Scientist: The target is an XRE family transcriptional regulator from Actinomycetota, possibly just one domain: MRVASPRTRRDLATLGAHLAAARKIQDLTQQELAERAGITRGTLVRLEAGEGGPRLEALLAVARVLGFSGALVDAADPLRTEFGRLHAGRADRKRVR

The starting nanobody, numbered sequentially rather than by an antibody scheme, is: QVQLVESGGGLVQAGGSLRLSCAASGYIDSISWMGWFRQAPGKEREGVAAMNLIAGSKLYADSVKGRFTISRDKGKNTVYLQMDSLKPEDTATYYCAAARDSSAYLEFDQWGQGTQVTVSS

Predicted complex (target, then binder):
């Protein structure tokens, strides 16, 4: 992964810690969660440690098994907001310019 | 929308058993957790048990651990709460609840109407 900003590194560490806590709350080992998510245990270890190298697909697969992946996807939905809906027509353009 | 229908409540003597059922219908593909909450008169509603429908993980309140078991029916969106060794303190209205995967972690946003469980001494 390229050099990330200090804020991005902090967010990765916080997200990793939350994933580990959510897993432990459910009494899942890293191996059990990794198997169900279709990733290696080593990938999950890196994700929980806040390393930026794991693919986005791995994060979403883990979140799905833990039971909240839809919340991550929906956070990016511009149509959840008044201004996003107001300007939704702009999203149909092939290019901005 | 998701609809939740509870059944199986009733009156039972202390030491006895009951099995609650909760059937989910509607847009059920989005449900990631189902669980049971209870509310006794004059008290706040409290979580009793929850099950991750994807991972199969189960969570229990300390007060019911070892006595209550949450389970599900394969092929149906039905969960059960087996309640053994019942105590008068377990007397409450029991509510089925569901969390959609669009909710925050363990945030239950769909609720049933409740079923009464009364445990006599």
């Amino acid at each position: 992964m390229r050099v990330a900003s200090p804020r991005t590194r902090r967010d990765l560490a916080t997200l990793g810690a939350h994933l580990a806590a959510a897993r432990k709350i459910q009494d899942l080992t890293q191996q059990e969660l990794a198997e169900r998510a279709g990733i290696t245990r080593g990938t999950l270890v890196r994700l929980e440690a806040g390393e930026g190298g794991p693919r986005l697909e791995a994060l979403l697969a883990v979140a799905r098994v833990l039971g909240f992946s839809g919340a991550l996807v929906d956070a990016a939905d511009p149509l959840r907001t008044e201004f996003g809906r107001l300007h939704a027509g702009r999203a149909d353009r092939k290019r901005v310019r | 929308q998701v609809q939740l229908v509870e059944s199986g409540g009733g009156l039972v003597q202390a030491g006895g058993s009951l099995r609650l059922s909760c059937a989910a219908s509607g847009y059920i593909d989005s449900i990631s957790w189902m669980g049971w909450f209870r509310q006794a008169p004059g008290k706040e509603r409290e979580g009793v048990a929850a099950m991750n429908l994807i991972a199969g993980s189960k969570l229990y309140a300390d007060s019911v651990k070892g006595r209550f078991t949450i389970s599900r029916d394969k092929g149906k969106n039905t969960v059960y709460l087996q309640m053994d060794s019942l105590k008068p303190e377990d007397t409450a209205t029991y509510y089925c609840a569901a969390a959609r995967d669009s909710s925050a972690y363990l945030e239950f946003d769909q609720w049933g109407q409740g079923t009464q469980v009364t445990v006599s001494s």

Where does it sit?

Colleague: On a mostly helical target surface comprising Ala22, Ile25, Gln26, Leu28, Arg36, Arg64 through Ala71, and Asp74. The binder's Asn52, Ser57 and Tyr105 hydrogen-bond to target Gln26, while its Asp101 pairs backbone to backbone with target Gly70 and Ala71. All structures and outcomes here are computed, without experimental confirmation.

Scientist: Taking the best design so far as the parent, what does W33F/D101A do?

Colleague: Predicted binding is reduced. In the parent, CDR1's Trp33 rests against target Gln26 and CDR3's Asp101 supplies the backbone pairing. The mutant cannot be placed reliably, and neither edit can be blamed alone.

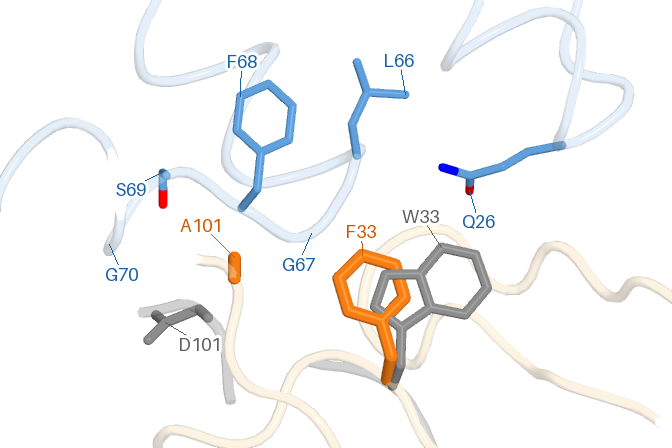
W33F/D101A is overlaid on the parent's pose near target Gln26 and Gly70, with old side chains gray, new ones orange and target residues blue. Dashes in these pictures mark polar contacts in a single prediction; the text counts only contacts that most of the models share.

Scientist: And S32A/S57T?

Colleague: It is favored by the calculation and becomes the parent. Ala32 gives up serine's hydrogen bond to target Gly67 but stays against it. In CDR2, Thr57 keeps the bond to target Gln26 and also reaches Leu28, plausibly through its extra methyl group.

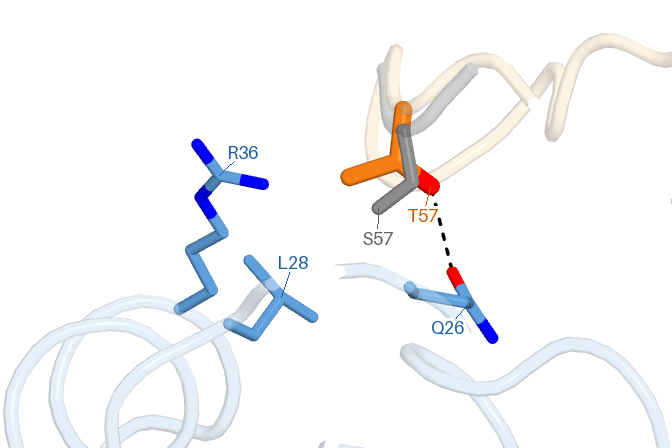
S57T is shown with target Gln26, Leu28 and Arg36.

Scientist: What about I54L/L59F in CDR2?

Colleague: It scores below the parent. Ile54 lies against target Arg64, and Leu59 against target Ile25. The replacements remain hydrophobic, so shape may matter, but the mutant's placement is uncertain.

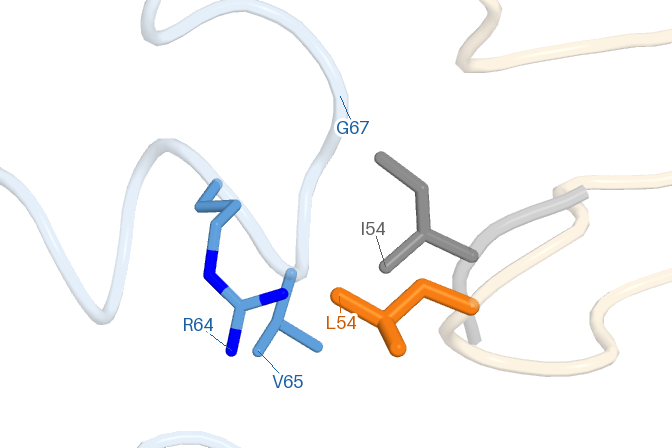
I54L appears beside target Arg64 and Val65.

Scientist: How does A55L/Y105F fare?

Colleague: Predicted binding is greatly improved, and both edits carry forward. Leu55 keeps the backbone bond to target Arg36 and adds packing against Arg36 and Val65. Phe105, lacking the hydroxyl, loses hydrogen bonds to target Ala22 and Gln26 and sits against Ala22 and Phe68.

Nearby, Trp33 gains a bond to target Leu66's backbone, and Ile54 trades contact with target Arg64 for a backbone bond to Arg36. Better nonpolar packing is a likely explanation, though the edits share the credit.

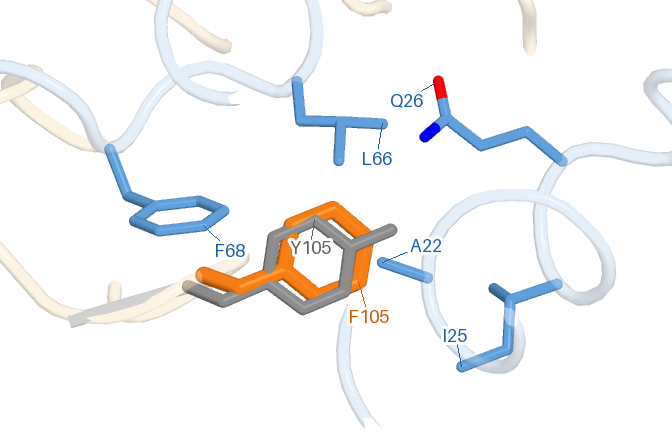
Y105F is shown among target Ala22, Gln26, Leu66 and Phe68.

Scientist: And K58T/A99Q/R100D?

Colleague: This is predicted to stabilize the complex and becomes the parent. Gln99 reaches the backbone of target Gly67 with a hydrogen bond, where alanine had no consistent contact. Binder position 58 still lacks a lasting contact and 100 still only grazes Gly67, so contacts don't reveal their contributions.

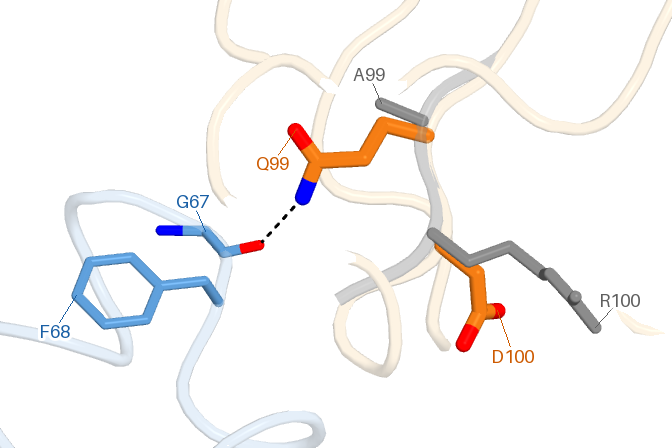
A99Q/R100D appears near target Gly67 and Phe68.

Scientist: What happens with I54E/D101M?

Colleague: The calculation disfavors it. Glu54 adds a salt bridge to target Arg64, and Met101 adds contact with target Arg64 and Gly67, with both keeping their backbone bonds. Those gains don't explain the decline.

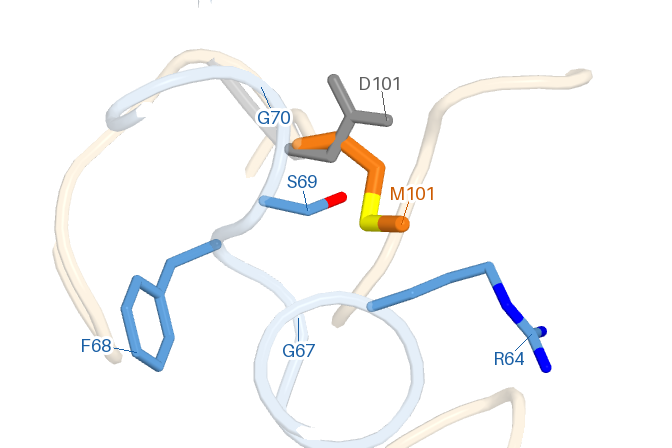
D101M is shown with target Arg64, Gly67 and Gly70.

Scientist: And I54E/F105G?

Colleague: It scores far below the parent, with no dependable placement. The parent's Phe105 nestles against target Ala22, Leu66 and Phe68. Glycine probably leaves that hydrophobic patch uncovered, although Glu54 may also contribute.

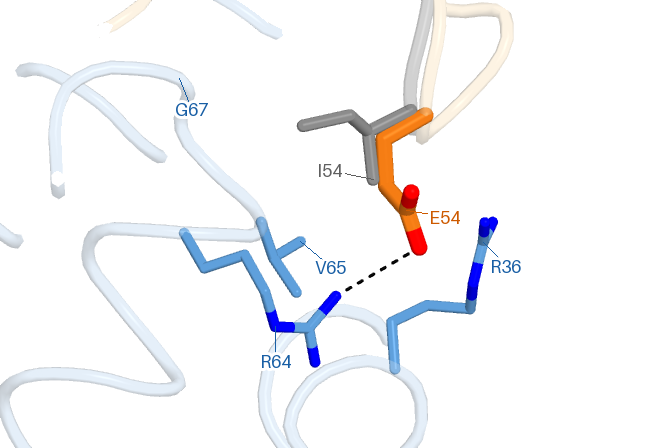
I54E appears near target Arg36, Arg64 and Val65.

Scientist: What about I54L/D101L?

Colleague: Predicted binding is sharply reduced. Leu54 reproduces isoleucine's contacts, while Leu101 retains the backbone pairing and adds contact with target Gly67. The contacts offer no clear cause.

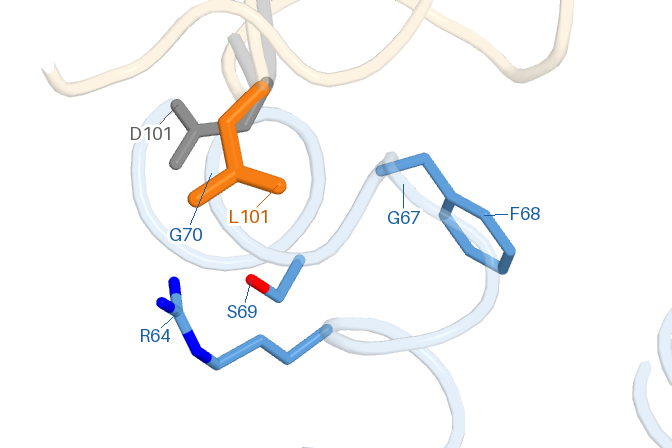
D101L is shown beside target Gly67 and Gly70.

Scientist: How about N52T/D101Y/F105L?

Colleague: It is strongly disfavored by the calculation. Thr52 loses asparagine's hydrogen bonds to target Gln26 and Val65, and Leu105 retains only Phe68 of the target's hydrophobic patch. These losses may outweigh new contacts, including Tyr101's with target Arg64 and Gly67.

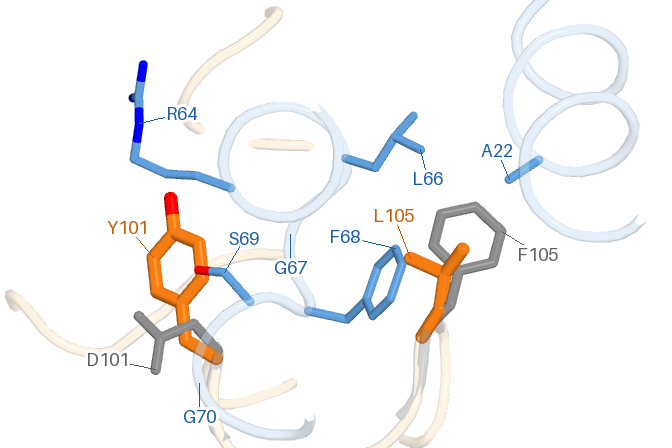
D101Y/F105L appears with target Ala22, Arg64, Gly67 and Phe68.

Scientist: And S102V/A104F in CDR3?

Colleague: That pair is predicted to be harmful. Val102 settles against target Gly70 and Asp74, which serine only brushed, while Phe104 remains as marginal as alanine. Leaving a large hydrophobic ring with so little target contact may be unhelpful.

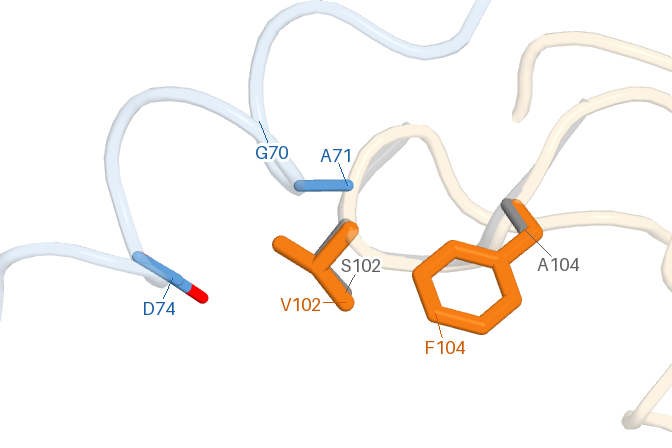
S102V/A104F is shown with target Gly70, Ala71 and Asp74.

Scientist: What does L55K/F105Y do?

Colleague: It is predicted to destabilize the complex greatly, and its geometry is uncertain. Lysine would put positive charge where Leu55 meets target Arg36, possibly causing repulsion. Tyrosine also returns a hydroxyl to the hydrophobic patch.

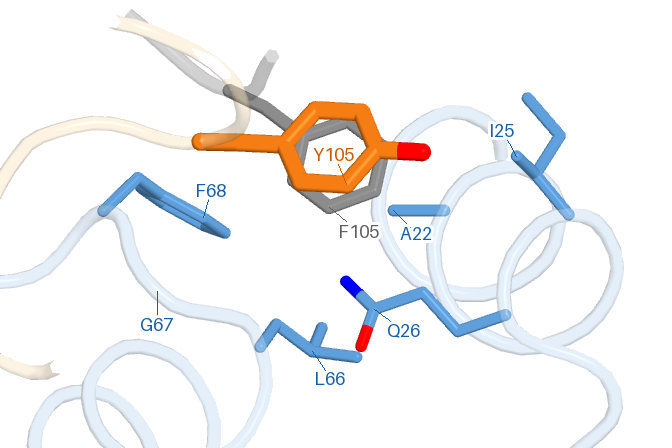
F105Y appears among target Ala22, Leu66 and Phe68.

Scientist: And L55Y/D101H/S102H?

Colleague: It scores far below the parent. The histidines add hydrogen bonds to target Gly70 and Asp74. However, Tyr55 touches target Leu28 instead of Val65, and binder positions 54 and 55 both lose their backbone bonds to target Arg36, suggesting that the ring displaces CDR2.

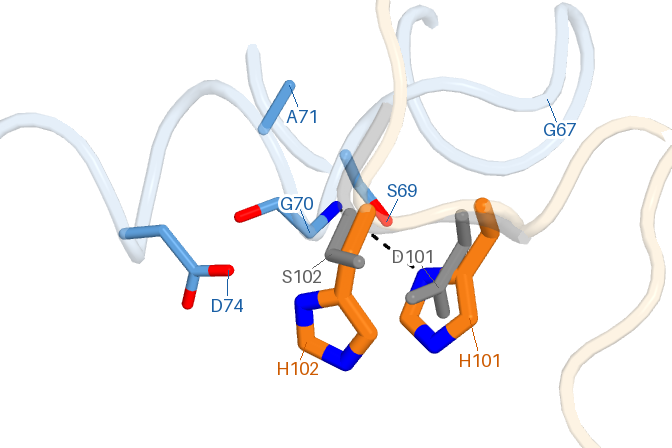
D101H/S102H is shown near target Gly70, Ala71 and Asp74.

Scientist: What about L55K/D100E/S102Q?

Colleague: Predicted binding falls steeply, and no trustworthy arrangement emerges. The parent's Asp100 and Ser102 hardly meet the target, so lysine near target Arg36 is again a suspect, though not isolated.

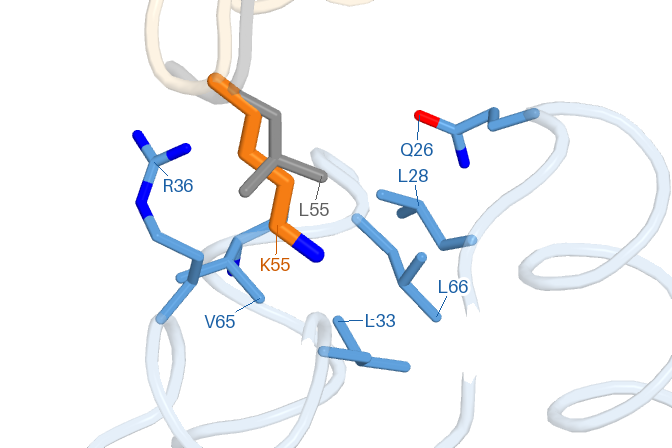
L55K is overlaid on the parent's pose near target Arg36 and Val65.

Scientist: How does L55V/D101V compare?

Colleague: The calculation strongly disfavors it. Val55 still touches target Arg36 and Val65 but loses its backbone bond, perhaps because branching near the backbone shifts the loop. Val101 keeps its pairing and leans against target Gly70.

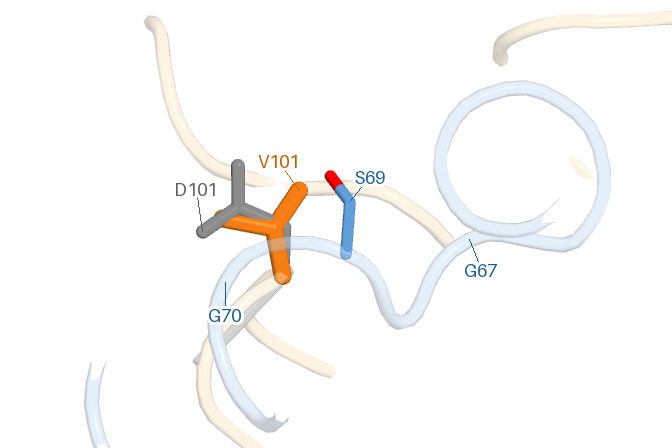
D101V appears beside target Gly67, Ser69 and Gly70.

Scientist: And T57S/D101P?

Colleague: It is predicted to be very harmful. Ser57 keeps the bond to target Gln26 but gives up Leu28. Pro101 retains backbone pairing in the model, though its rigid ring could strain CDR3.

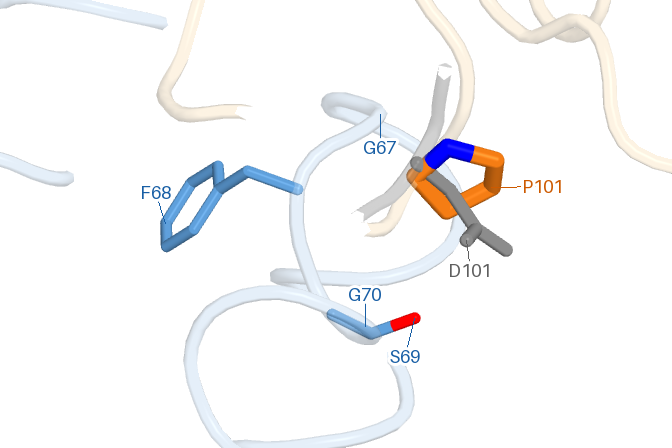
D101P is shown with target Gly67 through Gly70.

Scientist: What happens with A32W/D101G?

Colleague: Predicted binding is much reduced. Trp32 adds contact with target Arg64, and Gly101 keeps the backbone bonds, so the contacts leave this unexplained.

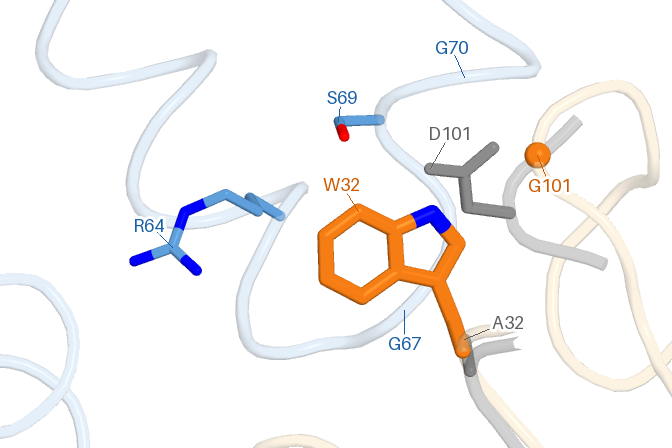
A32W/D101G appears near target Arg64, Gly67 and Gly70.

Scientist: And L55N/S102H?

Colleague: It scores far below the parent. Asn55 adds hydrogen bonds to target Gln26 and Val65, and His102 rests against target Gly70 and Asp74. But neighboring Ile54 loses its hold on target Arg36 and Val65, which the new polar bonds may not repay.

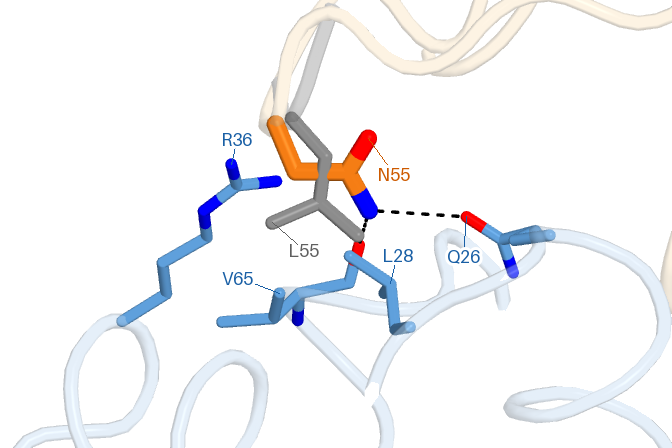
L55N is shown with target Gln26, Arg36 and Val65.

Scientist: What about T57I/Q99I?

Colleague: It is predicted to destabilize the complex severely, with no reliable placement. Isoleucine's side chain cannot replace Thr57's hydrogen bond to target Gln26 or Gln99's to target Gly67, which is a plausible cause.

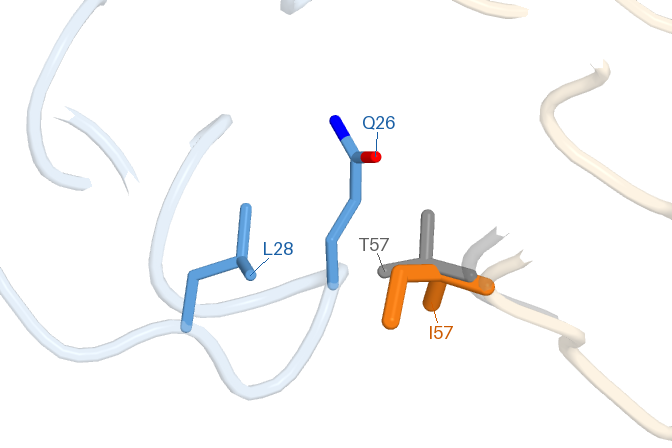
T57I appears beside target Gln26 and Leu28.

Scientist: Which design is best overall?

Colleague: The one carrying S32A/A55L/S57T/K58T/A99Q/R100D/Y105F, which scores far above the start and has a confidently predicted interface: QVQLVESGGGLVQAGGSLRLSCAASGYIDSIAWMGWFRQAPGKEREGVAAMNLILGTTLYADSVKGRFTISRDKGKNTVYLQMDSLKPEDTATYYCAAQDDSSAFLEFDQWGQGTQVTVSS

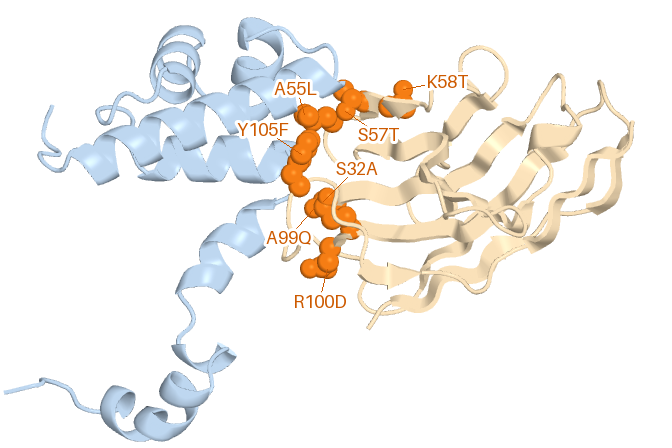
The final complex shows the target in pale blue and the binder in pale orange, with changed side chains as orange spheres.

Scientist: So what does this target want from a binder?

Colleague: The predictions favor hydrophobic packing around a polar center. Binder Phe105 covers target Ala22, Leu66 and Phe68, while binder Ile54 and Leu55 meet target Val65 and hold Arg36 through their backbones. Binder Trp33, Ala32 and Leu59 rest against target Gln26, Gly67 and Ile25, respectively. Hydrogen-bonding side chains are favored at binder Asn52 and Thr57, facing target Gln26, and at Gln99, facing the target's Gly67 backbone.

They also favor keeping binder Asp101: every mutant replacing it scores lower, although each carries other edits and its backbone contacts don't explain why. With the same caution about combined edits, they disfavor charged, polar, aromatic or beta-branched replacements for Leu55, smaller side chains at 105, and losing the hydrogen bonds at 52, 57 and 99. Extra contacts alone do not ensure better predicted binding.